Side-chain preferences of a minibinder against a Veillonella PduM family protein

The target is a PduM family microcompartment protein from Veillonella, with the sequence: MNAKESATVDMLVQLIVQRLRERRESAAVISLTSDASPAETVLLHHQTITVTDVTFGQLQQLLTGVRTPWIQWLDKGLAYECDITIKTAMPVNRMFHPAMILTWPFTFRDKYDKRIYSCKDRCITATTVRAYENDSALLLFRGQHVTALAQEVIQTKHIDVIEGVVRYADW

The starting binder is a three-helix protein of 68 residues: MEEIFNYFLKSLSKALGPDASEKRYIAALKIGADLLKELMKEYPDSEKFKIFKGLSERLAEFLKQAEN

The two are predicted to dock like this:
């Protein structure tokens, strides 16, 4: 391999590293359409992606793991180590299922940018809610119990408690 | 061709560092594939074009194997 070839490859490597560095600081907000996945180039150019305007049907695909084009796009985003946020303008307890929040490594937010958490345990303790962001929300399964100590932390951190419609016993 | 591609992989791996995850490595390779297509348009009919084209084709083959 000659010096021109190695210099050309070294230039390519440096361009890739520079694109990764720029990507790390880049964010996109995209609106999801019902019939198509977002472009793969969005995932290559942006580390942080917020997806808005998801339909109930598209969220149900996330819950069930059906391999539709938009779910495949999300899987590619995870493979590219994107930080993906799914945001809804609709009531959280109707749009988000606690199980999808627990299953996928995405951030879920309401229209006020409050982060939505769920808990896998039937009894929700202070230790669990201490890890949540201030000014966030906790979406419960119906039938979960919040301890007295957890209620104190919830009040101190200004966490909204949202009662879901899905029964814990049915999960 | 093979020598150039192996030098590319080694150089990229070194630039990413020893603690880079497999996912970060694959993402960097896919960014490289996209960049190669852009560079081929910028350097038409040149010695660099031949290098970029060969790397682009070989990288596409490599990425196809890695997804299986």
């Amino acid at each position: 391999m000659n010096a021109k070839e190695s210099a050309t490859v070294d230039m390519l490597v440096q361009l890739i590293v520079q694109r990764l560095r720029e990507r790390r600081e880049s964010a996109a907000v995209i609106s999801l359409t019902s019939d198509a996945s977002p472009a793969e180039t969005v995932l290559l150019h942006h580390q942080t992606i917020t997806v808005t305007d998801v339909t109930f049907g598209q969220l149900q695909q996330l819950l069930t793991g059906v391999r539709t084009p938009w779910i495949q796009w999300l899987d590619k985003g995870l493979a590219y180590e994107c930080d993906i946020t799914i945001k809804t303008a609709m009531p959280v307890n109707r749009m988000f299922h606690p199980a999808m929040i627990l299953t996928w490594p995405f951030t879920f937010r309401d229209k006020y940018d409050k982060r939505i958490y769920s808990c896998k345990d039937r009894c929700i303790t202070a230790t669990t809610v201490r890890a949540y962001e201030n000014d966030s929300a906790l979406l419960l399964f119906r039938g979960q119990h919040v301890t007295a100590l957890a209620q104190e932390v919830i009040q101190t951190k200004h966490i909204d408690v949202i009662e879901g419609v899905v029964r814990y016993a049915d999960w | 061709m093979e020598e150039i591609f192996n030098y590319f992989l080694k150089s990229l791996s070194k630039a990413l560092g020893p603690d880079a995850s497999e996912k970060r490595y694959i993402a960097a390779l896919k960014i490289g594939a996209d960049l190669l297509k852009e560079l081929m348009k910028e350097y038409p009919d040149s010695e660099k074009f031949k290098i970029f084209k060969g790397l682009s084709e070989r990288l596409a083959e490599f990425l196809k194997q890695a997804e299986n």

The site centres on the target's N-terminal helix, where Val9, Leu12, Val13, Leu15, Ile16 and Leu20 form a hydrophobic strip bordered by Arg19. Next to it lies a more mixed patch of the target, including Leu44, His45, Tyr80 and Glu81. The binder's first two helices share the strip, and its third meets the target near Thr8. All structures and outcomes here come from a structural model and, though plausible, have not been tested by experiment. Each design is made from and compared with the current lead, initially the starting binder.

Predicted binding after R24K, in the binder's second helix, remains comparable. The original arginine lies near the target's own Arg24, whereas lysine finds no steady partner. The positive charge is retained, which may be why little changes, and the mutation is not kept.

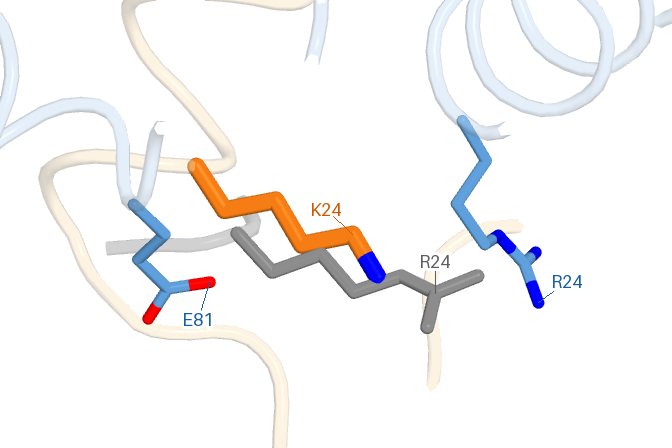
R24K near target Arg24 and Glu81, with the old side chain in gray, the new in orange and target residues in blue. Each close-up shows one of several predicted models, with close polar atoms joined by dashes; the description keeps to bonds found in a majority of the models.

With F8V in the first helix and I31K and L36Y in the second, modelled binding suffers severely, and the design is dropped. Binder Phe8 normally covers target Val9, Leu12, Val13 and Ile16, while Ile31 meets target Arg19 and Leu20, and Leu36 meets target Leu12. The variant cannot be placed reliably on the target. Disruption of the hydrophobic face is a likely cause, though no single mutation can be blamed.

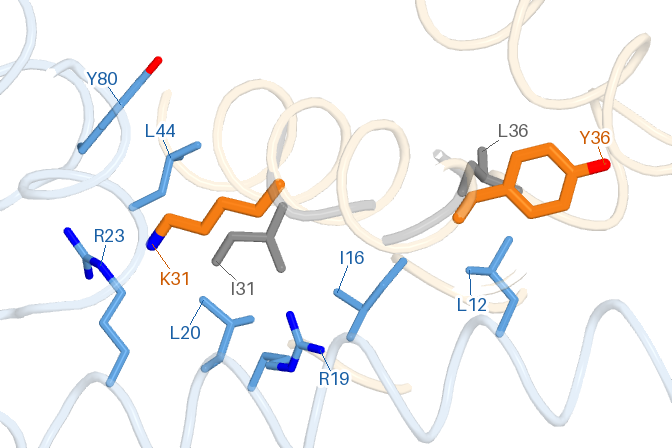
I31K and L36Y superimposed on the earlier pose, beside target Leu12, Ile16, Arg19 and Leu20.

Carrying D34E in its second helix, the binder is expected to attach more firmly, and this design becomes the current lead. Aspartate only grazes target His45, while glutamate, longer by a methylene group, forms a hydrogen bond to it. The added reach probably helps. Binder Lys23 also gains contact with target Ala79, and binder Arg24 forms a salt bridge with target Glu81.

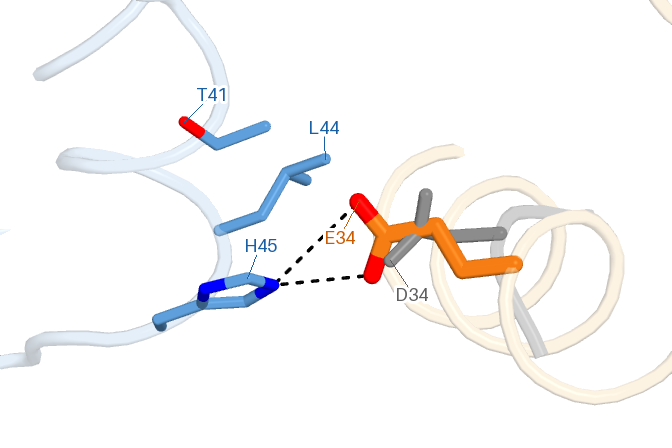
D34E beside target Thr41, Leu44 and His45.

After I4L in the first helix, S21Y in the following loop and I31F, predicted binding deteriorates, so none is kept. Each retains its old partners and adds packing, against target Val9, Glu81 and Leu44 respectively. However, hydrogen bonds from binder Lys30 to target Tyr80 and from binder Glu34 to target His45 disappear, and their loss may outweigh the gain.

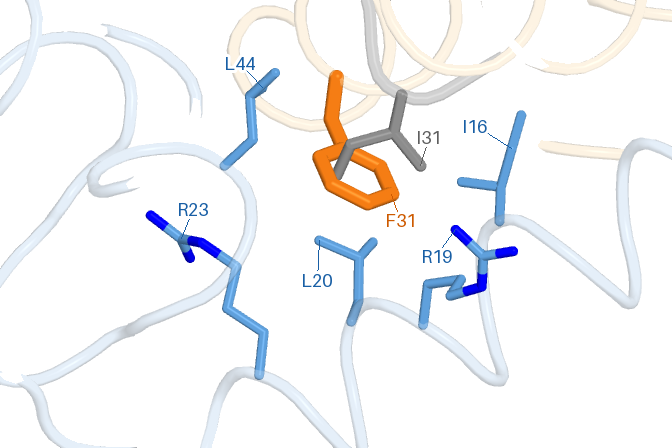
I31F among target Arg19, Leu20 and Leu44.

In the case of E34R, computed binding suffers, and glutamate stays. Arginine trades the hydrogen bond to target His45 for a salt bridge with Glu40 and contact with Leu44. The binder also loses hydrogen bonds to target Tyr80 and Glu81, suggesting that the long, positive side chain finds its partner at its neighbours' expense.

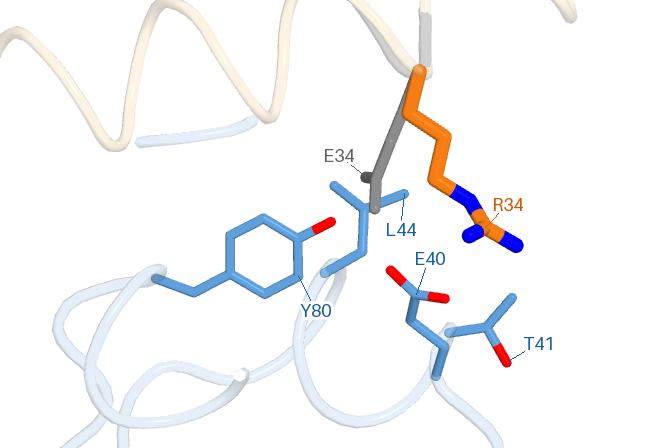
E34R near target Glu40 and Leu44, with the old binder superimposed on the new pose.

With A27D in its second helix, the binder is predicted to attach less firmly, and the mutation is discarded. Alanine rests against target Tyr80, which aspartate scarcely contacts, and binder Ser21 and Arg24 lose their polar links to target Glu81. A carboxylate is probably ill suited to a place beside an aromatic ring and another acid.

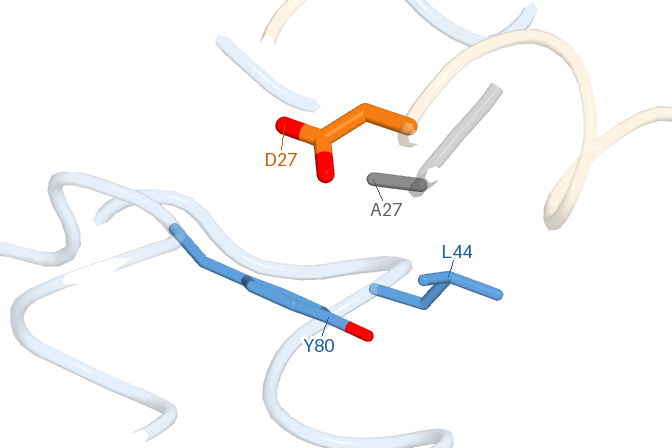
A27D beside target Leu44 and Tyr80.

Modelled binding after I31Y deteriorates, so isoleucine remains. Tyrosine keeps contact with target Arg19 and Leu20 and extends to Arg23 and Leu44, but other binder residues lose contacts with target Ile16, Ala79 and Glu81. The ring may push the binder out of position, a reading consistent with the earlier design containing Phe31.

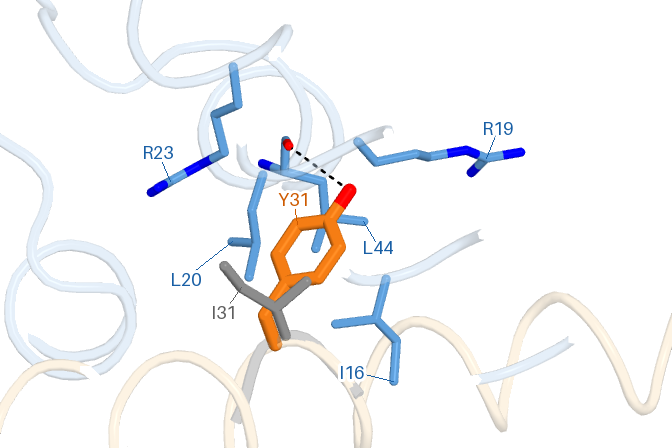
I31Y near target Arg19, Leu20, Arg23 and Leu44, with the old binder superimposed on the new pose.

As for L35I, in the second helix, predicted binding improves, and the mutation joins the current lead. Isoleucine preserves leucine's contacts with target Leu15, Ile16 and Arg19 and adds Leu12. Since the two side chains are the same size, branching closer to the backbone seems to fit the strip better.

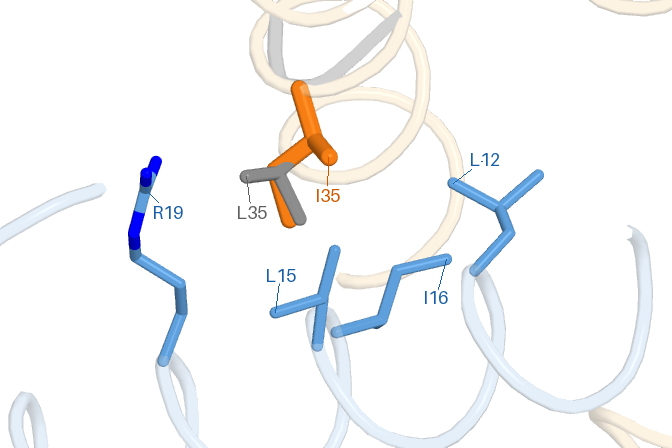
L35I against target Leu12, Leu15, Ile16 and Arg19.

Bearing K30R in its second helix, the binder is expected to hold less firmly, and lysine is retained. In the current lead, lysine lies near the like charge of target Lys76, but forms a salt bridge with Glu40, lies against Leu44 and donates a hydrogen bond to Tyr80. Arginine merely leans on Tyr80, so its broader tip apparently fails to reproduce that arrangement.

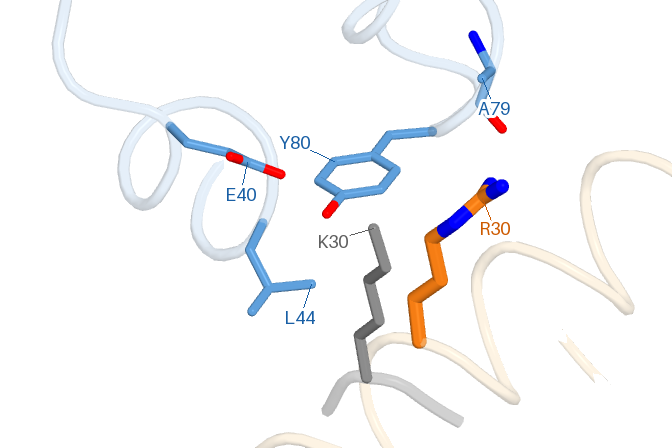
K30R near target Glu40, Leu44 and Tyr80.

After R24H, I26M and A27L, all in the second helix, computed binding improves, and all three pass into the current lead. Where arginine now only brushes target Glu81, histidine forms a hydrogen bond to it and meets target Leu20. Binder Leu27 keeps alanine's contact with target Tyr80 and adds Leu20 and Arg23, while position 26 has no stable partner before or after. Better filling of the space around target Leu20 plausibly offsets the loss of the salt bridge from binder Lys30, but the contributions cannot be separated.

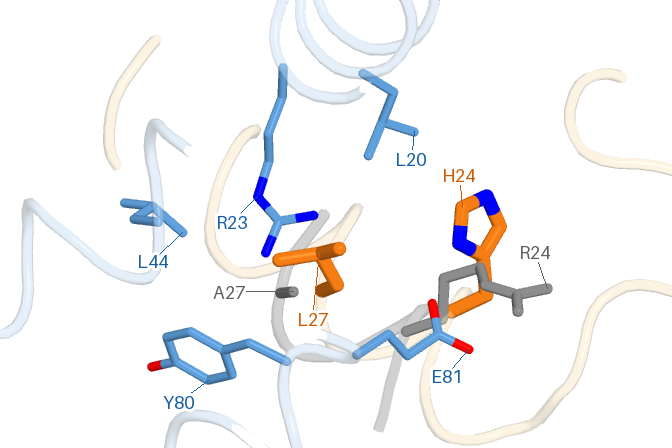
A27L and R24H among target Leu20, Arg23, Tyr80 and Glu81.

With E3V, in the first helix, modelled binding is essentially unaffected, and the current lead stands. Glutamate lies against target Met1 and hydrogen bonds to its backbone, whereas valine hardly reaches it. This interaction at the end of the target chain seems to contribute little.

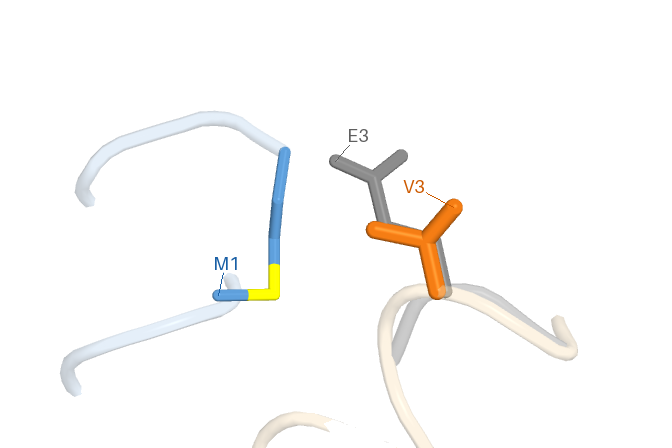
E3V beside target Met1.

Carrying K30F, the binder is predicted to attach about as firmly, and the mutation is not adopted. Lysine by now only rests against target Tyr80, and phenylalanine does the same, with no evident advantage from its ring.

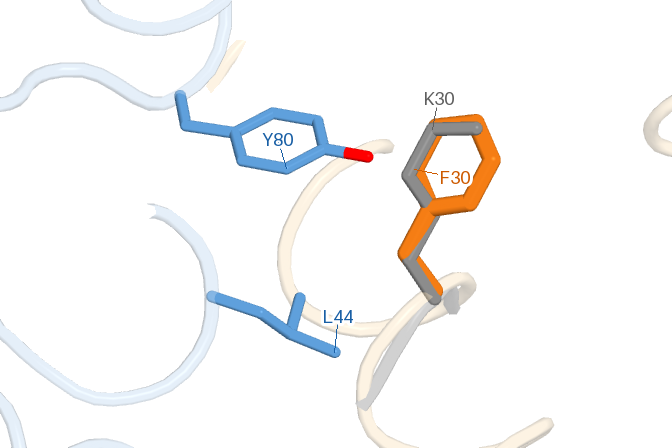
K30F beside target Leu44 and Tyr80.

Predicted binding after L39E, in the second helix, remains comparable, and leucine stays. Both side chains contact target Leu15. Glutamate's methylene groups may supply that contact while its charge stays in solvent.

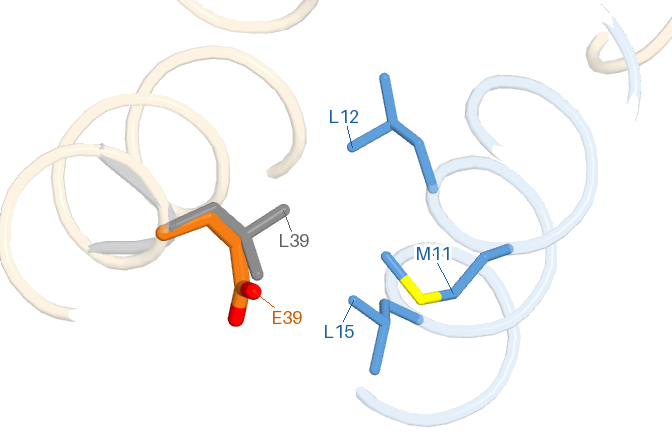
L39E near target Met11, Leu12 and Leu15.

For K10S in the first helix, together with M26F and K30R, computed binding is little affected, and the current lead is unchanged. Binder positions 10 and 26 have no lasting target contact in either form, and arginine lies on target Tyr80 as lysine does. K30R may be tolerated here because the lysine's polar contacts are already gone.

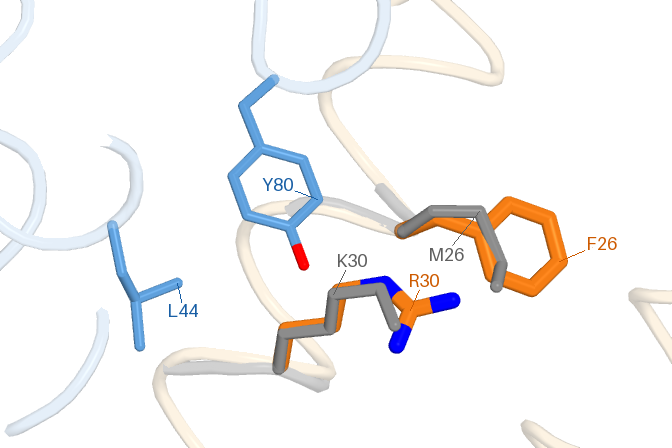
K30R and M26F with target Leu44 and Tyr80.

With L12F, H24V and I51R, one in each helix, the binder is expected to attach less firmly, and the design is set aside. Phenylalanine keeps target Val13 but exchanges Ile16 for Val17 and Leu20. Valine loses histidine's hold on target Leu20 and Glu81, and neighbouring binder residues also lose contact with them. Arginine gains a salt bridge with target Glu5 but leaves Thr8. Any of these changes could be responsible.

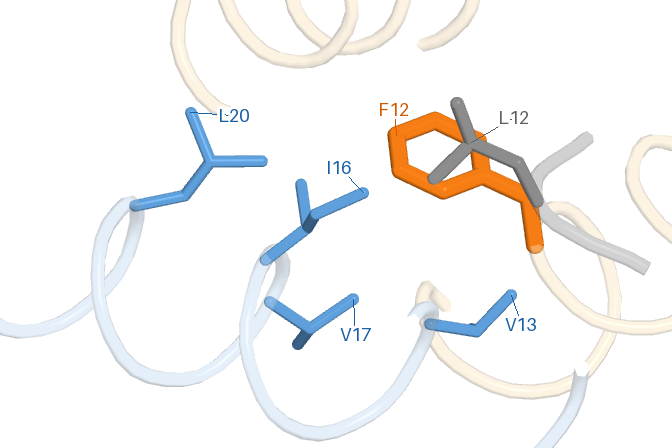
L12F among target Val13, Ile16, Val17 and Leu20.

Modelled binding after A15L, in the first helix, remains comparable, so alanine is kept. Leucine settles against target Val13 and Val17, which alanine only skims. The contacts do not explain why this brings no gain.

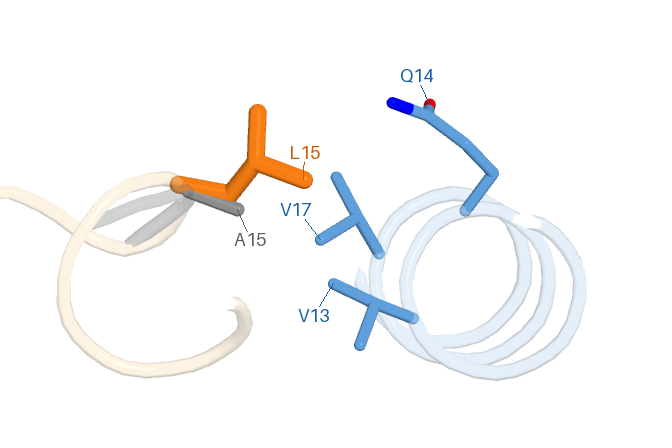
A15L beside target Val13, Gln14 and Val17.

In the case of L27I, predicted binding is largely unaffected, and leucine remains. Isoleucine keeps target Arg23 and Tyr80 but loses Leu20. The hydrogen bond from binder His24 to target Glu81 and the salt bridge from binder Glu34 to target Arg19 also go. Binder Lys30 regains target Leu44 and its hydrogen bond to Tyr80, which may compensate.

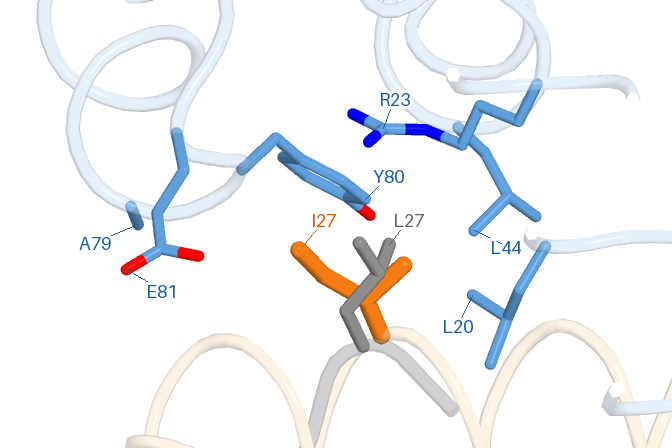
L27I among target Leu20, Arg23 and Tyr80.

The best design overall carries R24H, I26M, A27L, D34E and L35I. Its interface is modelled with confidence, and it is predicted to bind far better than the starting binder.

Its sequence is: MEEIFNYFLKSLSKALGPDASEKHYMLALKIGAEILKELMKEYPDSEKFKIFKGLSERLAEFLKQAEN

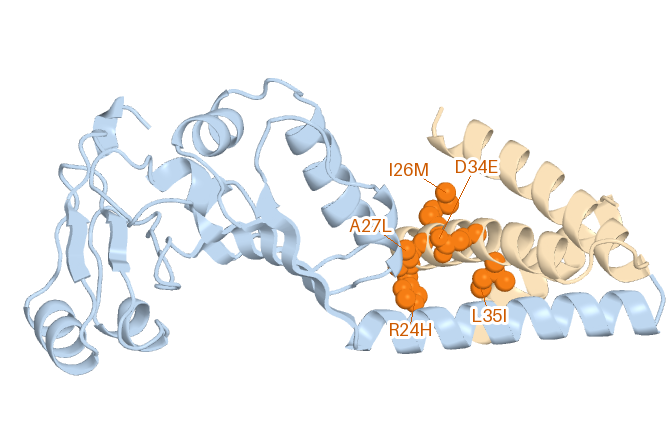
The final complex, with the target in pale blue, the binder in pale orange and side chains that differ from the start as orange spheres.

The predictions favor a binder that covers the target's N-terminal helix with closely fitting hydrophobic side chains: Phe8, Leu12, Ile31, Ile35 and Leu36, flanked by Ile4, Tyr7, Ile51 and Phe52. Of these, only the preferences for isoleucine over tyrosine at 31 and over leucine at 35 rest on single mutations. At the polar border, they favor glutamate at binder position 34, long enough to reach target His45 and able to join binder Glu38 in pairing with target Arg19. Near target Leu20, Tyr80 and Glu81, the favored combination is histidine at binder position 24 with leucine or isoleucine at 27.

Binder positions 3, 10, 15, 26 and 39 appear tolerant of the substitutions tried, as does 30 once its lysine has no polar partners. The predictions argue against an aromatic ring at 31, aspartate at 27, arginine at 34 and changing the size and polarity of several central hydrophobic residues at once. Extra contact from a larger side chain is no assurance of better predicted binding, particularly when its neighbours lose theirs.